The target is a Rieske family ferredoxin from Pseudomonadota: MTDWIDVCEFDAIDDEDVRRFDHADKTYAIYRYEDKVYATDGLCTHEKIHLGDGLVMEHVIECPKHNGRFDIRDGRALGAPVCVNLRTWPARVHEGRVQLQPEES

The starting binder is an antibody Fv: VH: EVQLVESGGGLVQPGGSLRLSCAASGFLFGYIKMHWVRQAPGQGLEWVAYIRPGKGRTSYADSVKGRFTISADTSKNTAYLQMNSLRAEDTAVYYCAREISRSHVSGSPDAFDYWGQGTLVTVSS VL: DIQMTQSPSSLSASVGDRVTITCRASQSISLAVAWYQQKPGKAPKLLIYSTSRLQSGVPSRFSGSRSGTDFTLTISSLQPEDFATYYCQQRNYSAEIYTFGQGTKVEIK

Computed backbone of the complex, before any changes:
């Protein structure tokens, strides 16, 4: 069982924005849309570039290289050039804080 | 390799208008927040505004709200600052700056790693 | 609004001295402050981000730290090229604005 770990204040992530979060030698991308947050592996599955510099459009993250798109809710690749889904991780807003259940070490 | 070049500064009368440009190169312009920061002669730095070019999301310092508009043209890799209703206290060197890439920094960096050389705006009659 | 108050506003020091500059936030704020160096007629240069992380290419004699609402830039052994004005900067997340301290001028004694 993995406990919830603290990431940042909710307001530290702008609406329709993304942040890099590193924990226990793994990197994540943490997304915000409206009052909810989501988390995926940090690296795009196409070129292994970090999604932290990507663009969030509602529930879609666009990778900054080659413009690959994924759904932030389930990690689904939304078409070429990306074809491999992102792994997702539980994320929530609790008492004004963004929290993550990361990969177990 | 990252370069930011400001232009459009000059002498303008109070109440006048001026548009500044910041031509960017060496990075993915649409994905990184761009900022304007000004410095009045002999004074400190004052943050003015930001834009995230791909999203069009903007924010302004209280001192310029309603008078200044930041914008961007991603096809030209250029950010702009439209300055209206200029006042003597707007006299400053205006820098454009890039926010540090979030792909290389965990957490909340919120800092400016590349700056242009600035363009002087003088508001005087 | 969150204000950042730097002290001192100026100081005189000799090459080799340890220099400490403090930036105090007016209230408890985010966990990150940046520090910049600016020489006359030049754009600012980023030294420290995220309170204590050294920007690439910046000498290790520069360091940053935090105690409560006090943030400190330290130059462990001042060099001739370090005579400049230094600014702290933070982001106010709730207002979505950025704020600089008023600056600290470091002059040769």
């Amino acid at each position: 069982m993995t406990d919830w770990i603290d990431v940042c204040e909710f307001d530290a992530i702008d609406d329709e924005d993304v942040r890099r979060f590193d924990h226990a030698d793994k990197t994540y991308a943490i997304y915000r849309y409206e009052d909810k947050v989501y988390a995926t592996d940090g690296l795009c599955t196409h070129e292994k570039i970090h999604l932290g510099d990507g663009l969030v459009m509602e529930h879609v993250i666009e990778c900054p290289k080659h413009n690959g798109r994924f759904d932030i809710r389930d990690g689904r690749a939304l078409g070429a050039p990306v074809c491999v889904n992102l792994r997702t991780w539980p994320a929530r807003v609790h008492e004004g804080r963004v929290q993550l259940q990361p990969e177990e070490s | 390799e990252v370069q930011l070049v400001e232009s459009g500064g000059g002498l303008v009368q109070p109440g006048g208008s001026l548009r500044l440009s910041c031509a960017a190169s060496g990075f993915l312009f649409g994905y990184i927040k761009m900022h304007w920061v000004r410095q009045a002669p002999g004074q400190g730095l004052e943050w003015v505004a930001y834009i995230r070019p791909g999203k069009g999301r903007t924010s302004y310092a209280d001192s310029v709200k309603g008078r200044f508009t930041i914008s961007a043209d991603t096809s030209k890799n250029t950010a702009y600052l439209q300055m209206n209703s200029l006042r003597a206290e707007d006299t400053a060197v205006y820098y454009c700056a890039r926010e540090i890439s979030r792909s290389h920094v965990s957490g909340s960096p919120d800092a400016f790693d590349y700056w242009g050389q600035g363009t002087l705006v003088t508001v005087s009659s | 609004d969150i204000q950042m108050t730097q002290s001192p506003s100026s100081l005189s020091a000799s090459v080799g001295d340890r220099v400490t500059i403090t930036c105090r936030a007016s209230q408890s704020i985010s966990l990150a402050v940046a520090w910049y160096q600016q020489k006359p007629g030049k754009a600012p240069k980023l030294l420290i981000y995220s309170t204590s992380r050294l920007q690439s290419g910046v000498p290790s004699r520069f360091s940053g730290s935090r105690s409560g609402t006090d943030f400190t830039l330290t130059i462990s052994s001042l060099q001739p090229e370090d005579f400049a004005t230094y600014y702290c900067q933070q982001r106010n997340y709730s207002a979505e604005i950025y704020t600089f301290g008023q600056g600290t001028k470091v002059e040769i004694k």

Binder residues are marked HC (heavy chain) or LC (light chain), unmarked residues belong to the target, and numbering runs sequentially along each chain. The site combines acidic Asp14, Asp15, Glu16, Asp17 and Asp53 with basic Arg19 and Arg20 and a nonpolar patch at Leu55 and Pro64. All structures and outcomes here are computed, not measured, and may not reflect real binding.

## Trial 1: HC 105 and 106

With HC valine 105 to leucine and HC serine 106 to methionine, predicted recognition is poorer than in the starting design. Leucine, like valine, only grazes Arg20. Methionine cannot keep serine's hydrogen bond to the Asp22 backbone, and HC Gly107 loses its backbone bond to Arg20. These losses may outweigh new contacts from HC Arg102.

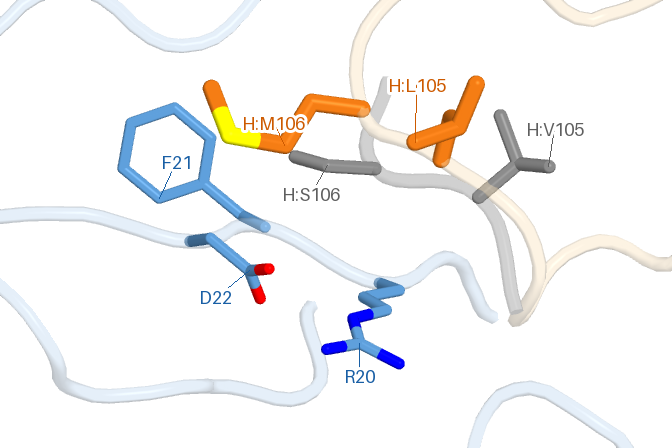
HC valine 105 to leucine and serine 106 to methionine, old side chains gray and new orange, with target Arg20, Phe21 and Asp22 blue. In every panel, a dashed line is a polar contact in that particular model; the text follows the consensus of the predictions, so the two can differ.

## Trial 2: HC 54 and 103

With HC glycine 54 to aspartate and HC serine 103 to alanine, the modelled interaction loses strength. HC 54 stays peripheral, but alanine gives up both side-chain and backbone hydrogen bonds to Asp53, a plausible cause. HC Tyr31 also loses its hydrogen bonds.

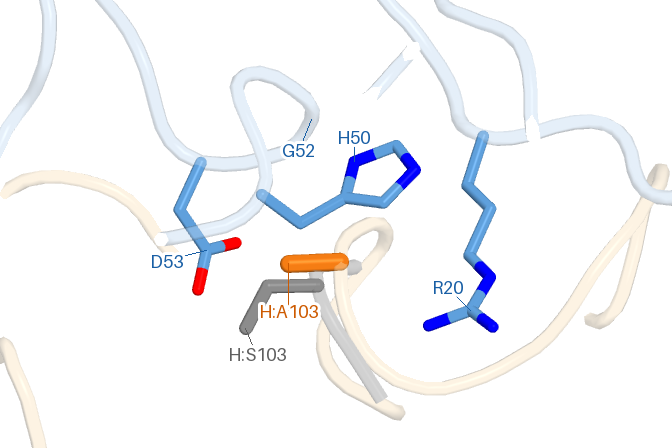
HC serine 103 to alanine, with Arg20, His50 and Asp53.

## Trial 3: HC 57 and LC 93

Changing HC arginine 57 to lysine and LC tyrosine 93 to phenylalanine is roughly neutral for predicted binding. Lysine drops a hydrogen bond to the Asp15 backbone. Phenylalanine still rests against Asp11 and Ala12, suggesting that the ring suffices there.

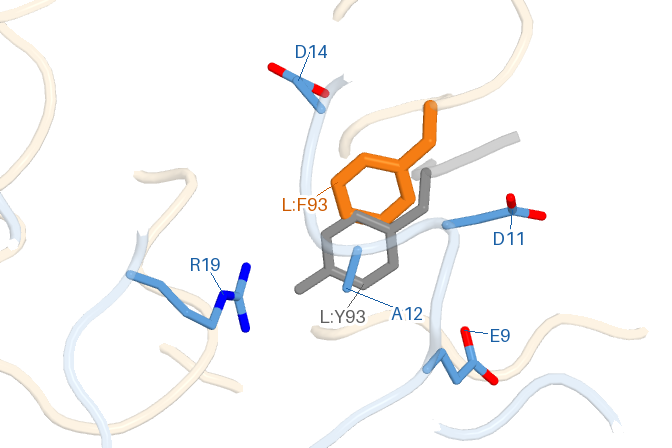
LC tyrosine 93 to phenylalanine, with Asp11 and Ala12.

## Trial 4: HC 31 and 50

HC tyrosine 31 to serine with HC tyrosine 50 to phenylalanine seems to leave predicted affinity intact. Serine trades the ring's broad packing and bonds to Glu62 and Asn67 for a hydrogen bond to the Asp53 backbone, while HC 50 had little contact to lose. The contacts do not explain this tolerance.

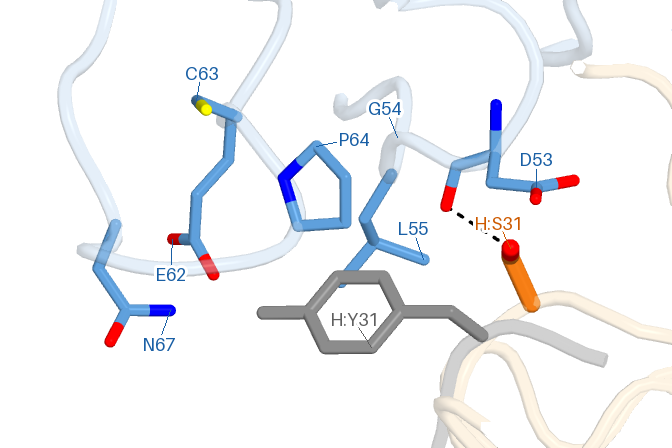
HC tyrosine 31 to serine, with Asp53, Leu55 and Pro64.

## Trial 5: HC 52 and 107

With HC arginine 52 to histidine and HC glycine 107 to lysine, computed recognition is poorer than in the running best. Histidine, shorter and mostly neutral, loses the Asp17 salt bridge. Lysine loses glycine's backbone bonds to Arg19 and Arg20. Either could be responsible.

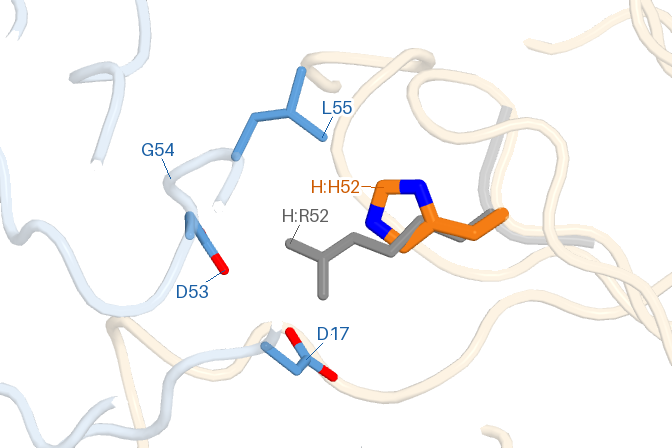
HC arginine 52 to histidine, with Asp17 and Leu55.

## Trial 6: HC 52 and LC 96

With HC arginine 52 to lysine and LC glutamate 96 to asparagine, the predicted interaction keeps about the same strength. Lysine loses a bond to the Gly54 backbone but preserves the Asp17 salt bridge, so charge may matter most. Asparagine removes a negative charge near Asp14.

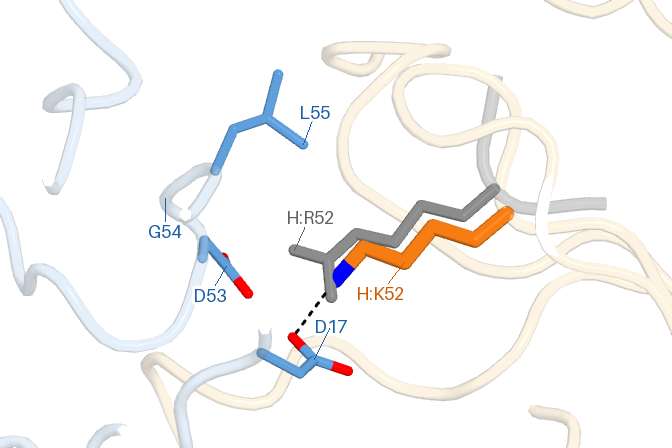
HC arginine 52 to lysine, with Asp17 and Gly54.

## Trial 7: HC 31 and 50

Changing HC tyrosine 31 to histidine and HC tyrosine 50 to glycine has little influence on modelled binding. Histidine keeps a ring against Leu55 and Pro64 and bonds to the Asp53 and Pro64 backbones, apparently an adequate substitute. Glycine forfeits only a glancing contact with Asp14.

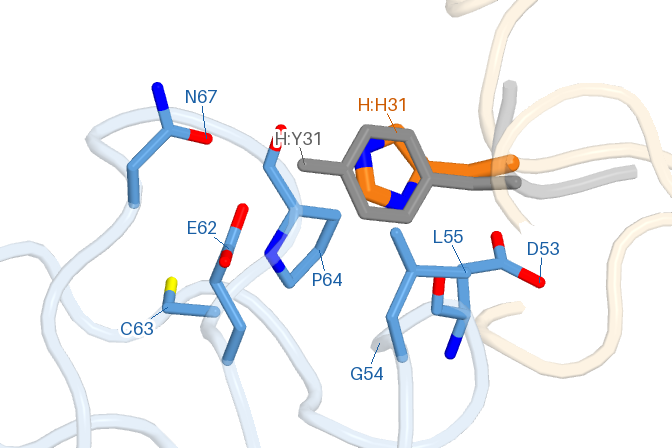
HC tyrosine 31 to histidine, with Asp53, Leu55 and Pro64.

## Trial 8: HC 31, 55 and 102

Together, HC tyrosine 31 to phenylalanine, HC lysine 55 to asparagine and HC arginine 102 to histidine seem to enhance predicted affinity. Phenylalanine covers the nonpolar patch without tyrosine's hydrogen bonds. Asparagine bonds to the Glu16 and Val56 backbones, while HC Arg57 takes over lysine's Glu16 salt bridge and adds one to Asp15. Histidine loses the Asp17 bridge but may relieve repulsion from Arg19. No single change can be credited, and all three enter the running best.

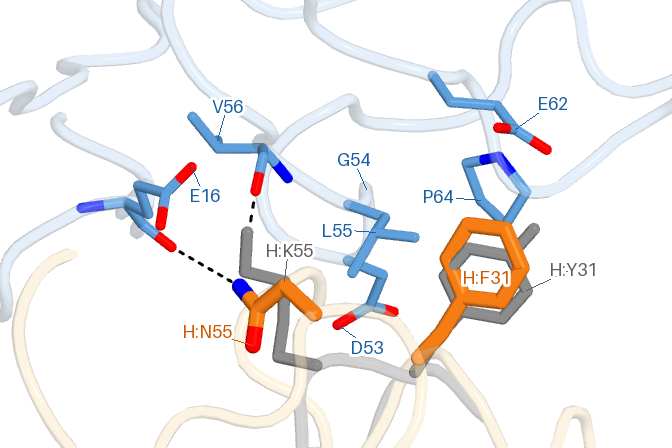
HC tyrosine 31 to phenylalanine and lysine 55 to asparagine, with Glu16, Leu55, Val56 and Pro64.

## Trial 9: HC 102 and LC 91

With HC histidine 102 to arginine and LC arginine 91 to tyrosine, predicted recognition is far poorer than in the running best. Arginine regains Asp17, but tyrosine replaces the Asp14 salt bridge with a hydrogen bond and packing, and HC Arg57 loses its Asp15 bridge. Weaker pairing along this acidic stretch probably contributes.

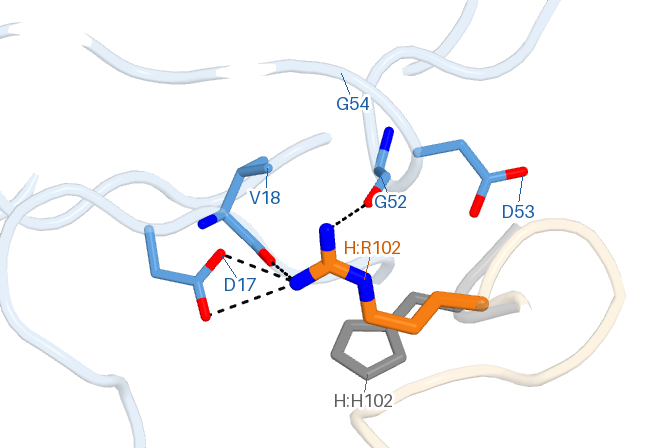
HC histidine 102 to arginine, with Asp17, Val18 and Asp53.

## Trial 10: HC 52 and 103

With HC arginine 52 to histidine and HC serine 103 to alanine, the computed interaction weakens greatly. The Asp17 salt bridge disappears, as do serine's hydrogen bonds to Arg20 and Asp53. HC Asn55 also releases Leu55 and Val56, suggesting a wider loosening.

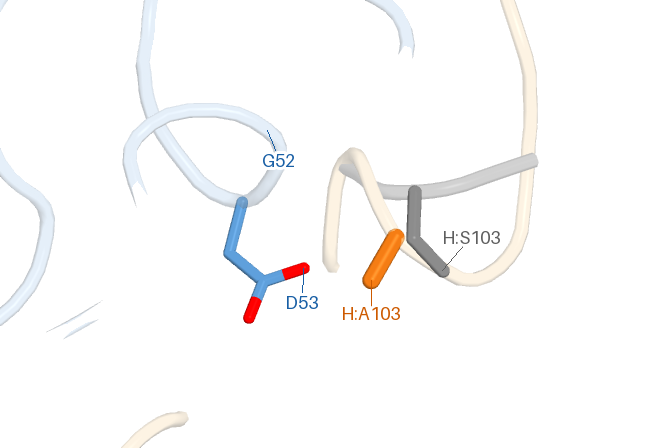
HC serine 103 to alanine, with Gly52 and Asp53, the old binder laid onto the new pose.

## Trial 11: HC 54 and 103

Changing HC glycine 54 to glutamine and HC serine 103 to aspartate strongly disfavors predicted binding. The variant cannot be placed reliably, so its contacts are unknown. Glycine only brushed Leu55 and Met57, whereas serine bonded to Asp53, which an aspartate would probably repel.

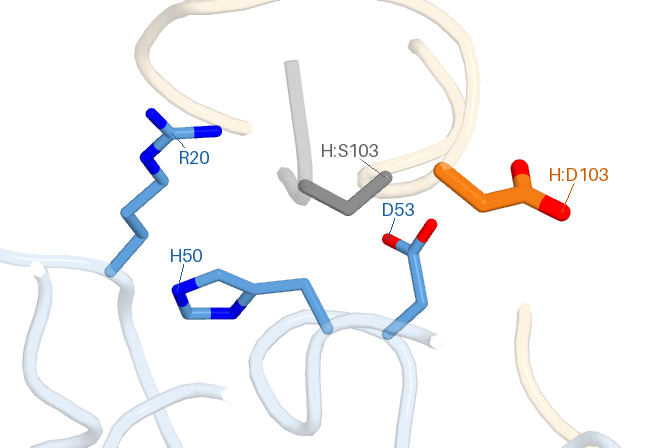
HC serine 103 to aspartate, laid onto the earlier pose, with Arg20, His50 and Asp53.

## Trial 12: HC 57, HC 101 and LC 91

Together, HC arginine 57 to serine, HC serine 101 to glycine and LC arginine 91 to lysine seem to diminish modelled affinity sharply. Lysine keeps the Asp14 salt bridge. The likelier costs are the lost bridges from HC 57 to Asp15 and Glu16, although glycine also drops a hydrogen bond to Asp53.

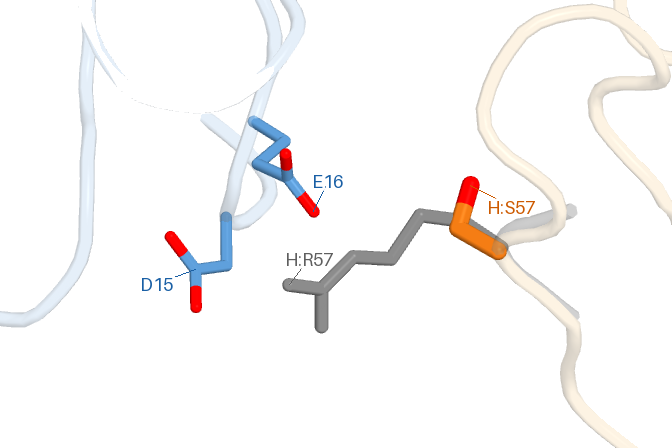
HC arginine 57 to serine, with Asp15 and Glu16.

## Trial 13: HC 33 and LC 91

With HC lysine 33 to methionine and LC arginine 91 to aspartate, predicted recognition is far poorer, and no dependable complex emerges. Both original residues formed salt bridges with Asp14, which would now face a neutral side chain and a like charge.

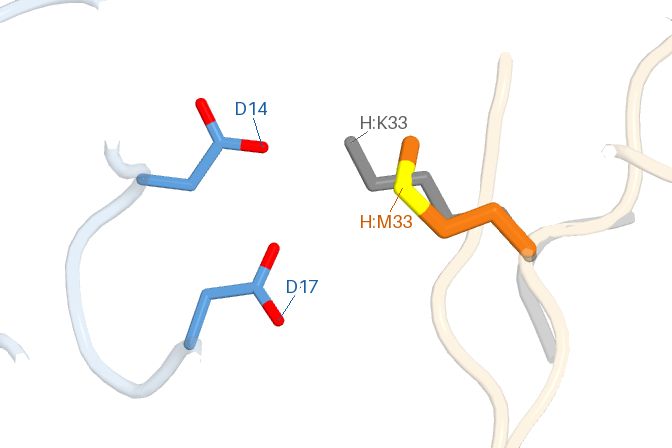
HC lysine 33 to methionine, laid onto the earlier pose, with Asp14 and Asp17.

## Trial 14: HC 33 and LC 91

With HC lysine 33 to histidine and LC arginine 91 to tyrosine, the modelled interaction loses much of its strength, and placement is again uncertain. No acid is introduced here, which suggests that removing both positive partners of Asp14 is damaging enough.

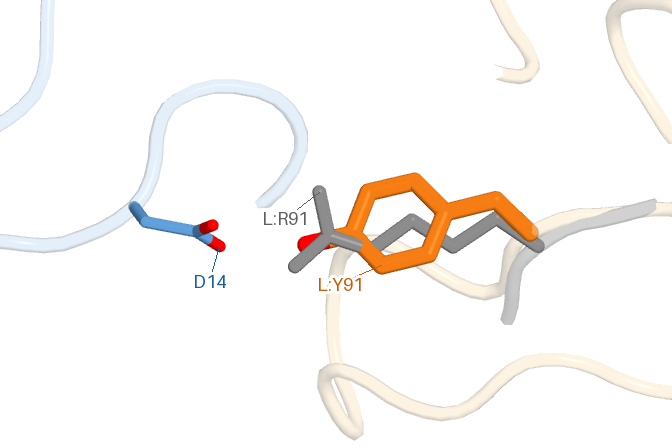
LC arginine 91 to tyrosine, laid onto the earlier pose, with Asp14.

## Trial 15: HC 103 and LC 94

Changing HC serine 103 to glycine and LC serine 94 to glycine favors predicted binding, and both carry forward. HC Gly103 lacks the hydroxyl but keeps backbone bonds to Arg20 and Asp53 and adds one to Gly52. Its flexibility may permit a fit that alanine cannot manage. HC His102 exchanges a bond to Asp53 for one to Asp17, while LC 94 still only skims Asp11.

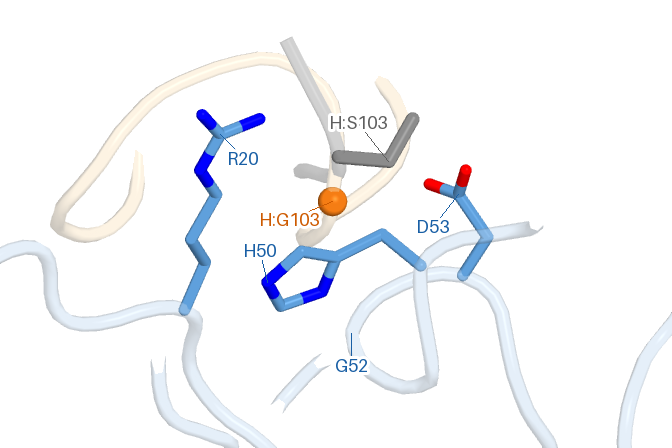
HC serine 103 to glycine, with Arg20, Gly52 and Asp53.

## Trial 16: HC 101 and LC 96

HC serine 101 to proline with LC glutamate 96 to arginine seems to enhance computed affinity, and both are kept. Proline loses serine's hydrogen bond to Asp53 but may stiffen the loop. Arginine hardly contacts Asp14, yet replaces a repelling charge beside it. HC Lys33 gains a salt bridge to Asp17, and HC Tyr50 a hydrogen bond to Asp14, so the benefit may be indirect.

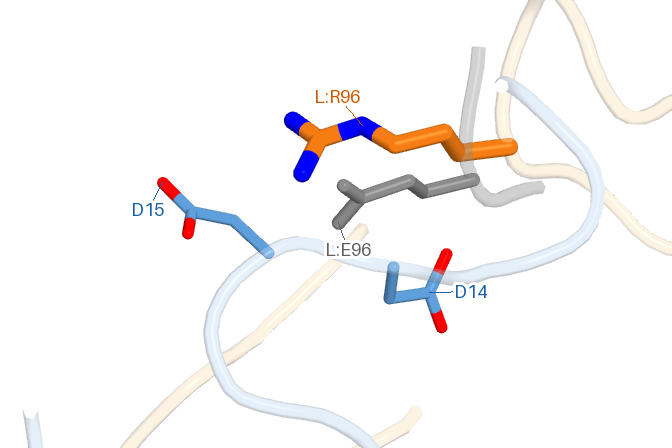
LC glutamate 96 to arginine, with Asp14 and Asp15.

## The resulting design

The overall best combines trials 8, 15 and 16 and is predicted to bind far better than the start: VH: EVQLVESGGGLVQPGGSLRLSCAASGFLFGFIKMHWVRQAPGQGLEWVAYIRPGNGRTSYADSVKGRFTISADTSKNTAYLQMNSLRAEDTAVYYCAREIPHGHVSGSPDAFDYWGQGTLVTVSS VL: DIQMTQSPSSLSASVGDRVTITCRASQSISLAVAWYQQKPGKAPKLLIYSTSRLQSGVPSRFSGSRSGTDFTLTISSLQPEDFATYYCQQRNYGARIYTFGQGTKVEIK

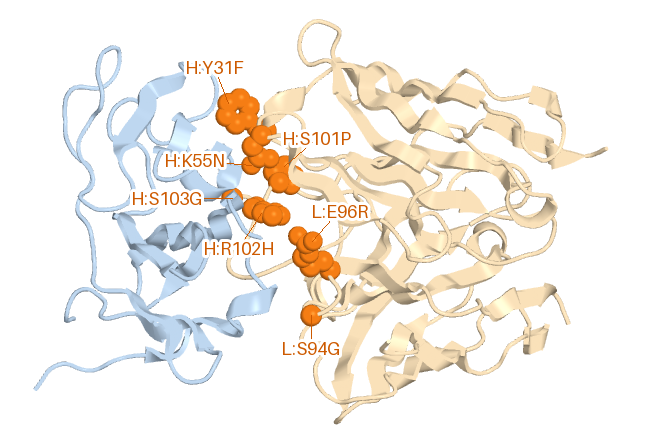
The final complex, target pale blue and binder pale orange, with changed side chains as orange spheres.

The predictions favor positive side chains along the target's acidic stretch: HC Lys33 and LC Arg91 at Asp14, arginine or lysine at HC 52 for Asp17, and HC Arg57 at Asp15 and Glu16. Near Arg19, the best design uses HC His102 and acidic HC Asp110.

They also favor small residues at HC 103, 106 and 107, where hydrogen bonds reach the target's backbone. HC Phe31 and HC Asn55 cover Leu55, though HC 31 tolerates variety. Since changes always came in groups, the cautions are inferences: avoid stripping positive partners from the acidic stretch, placing acids beside Asp14 or Asp53, putting alanine at HC 103, or adding bulk at HC 106 and 107.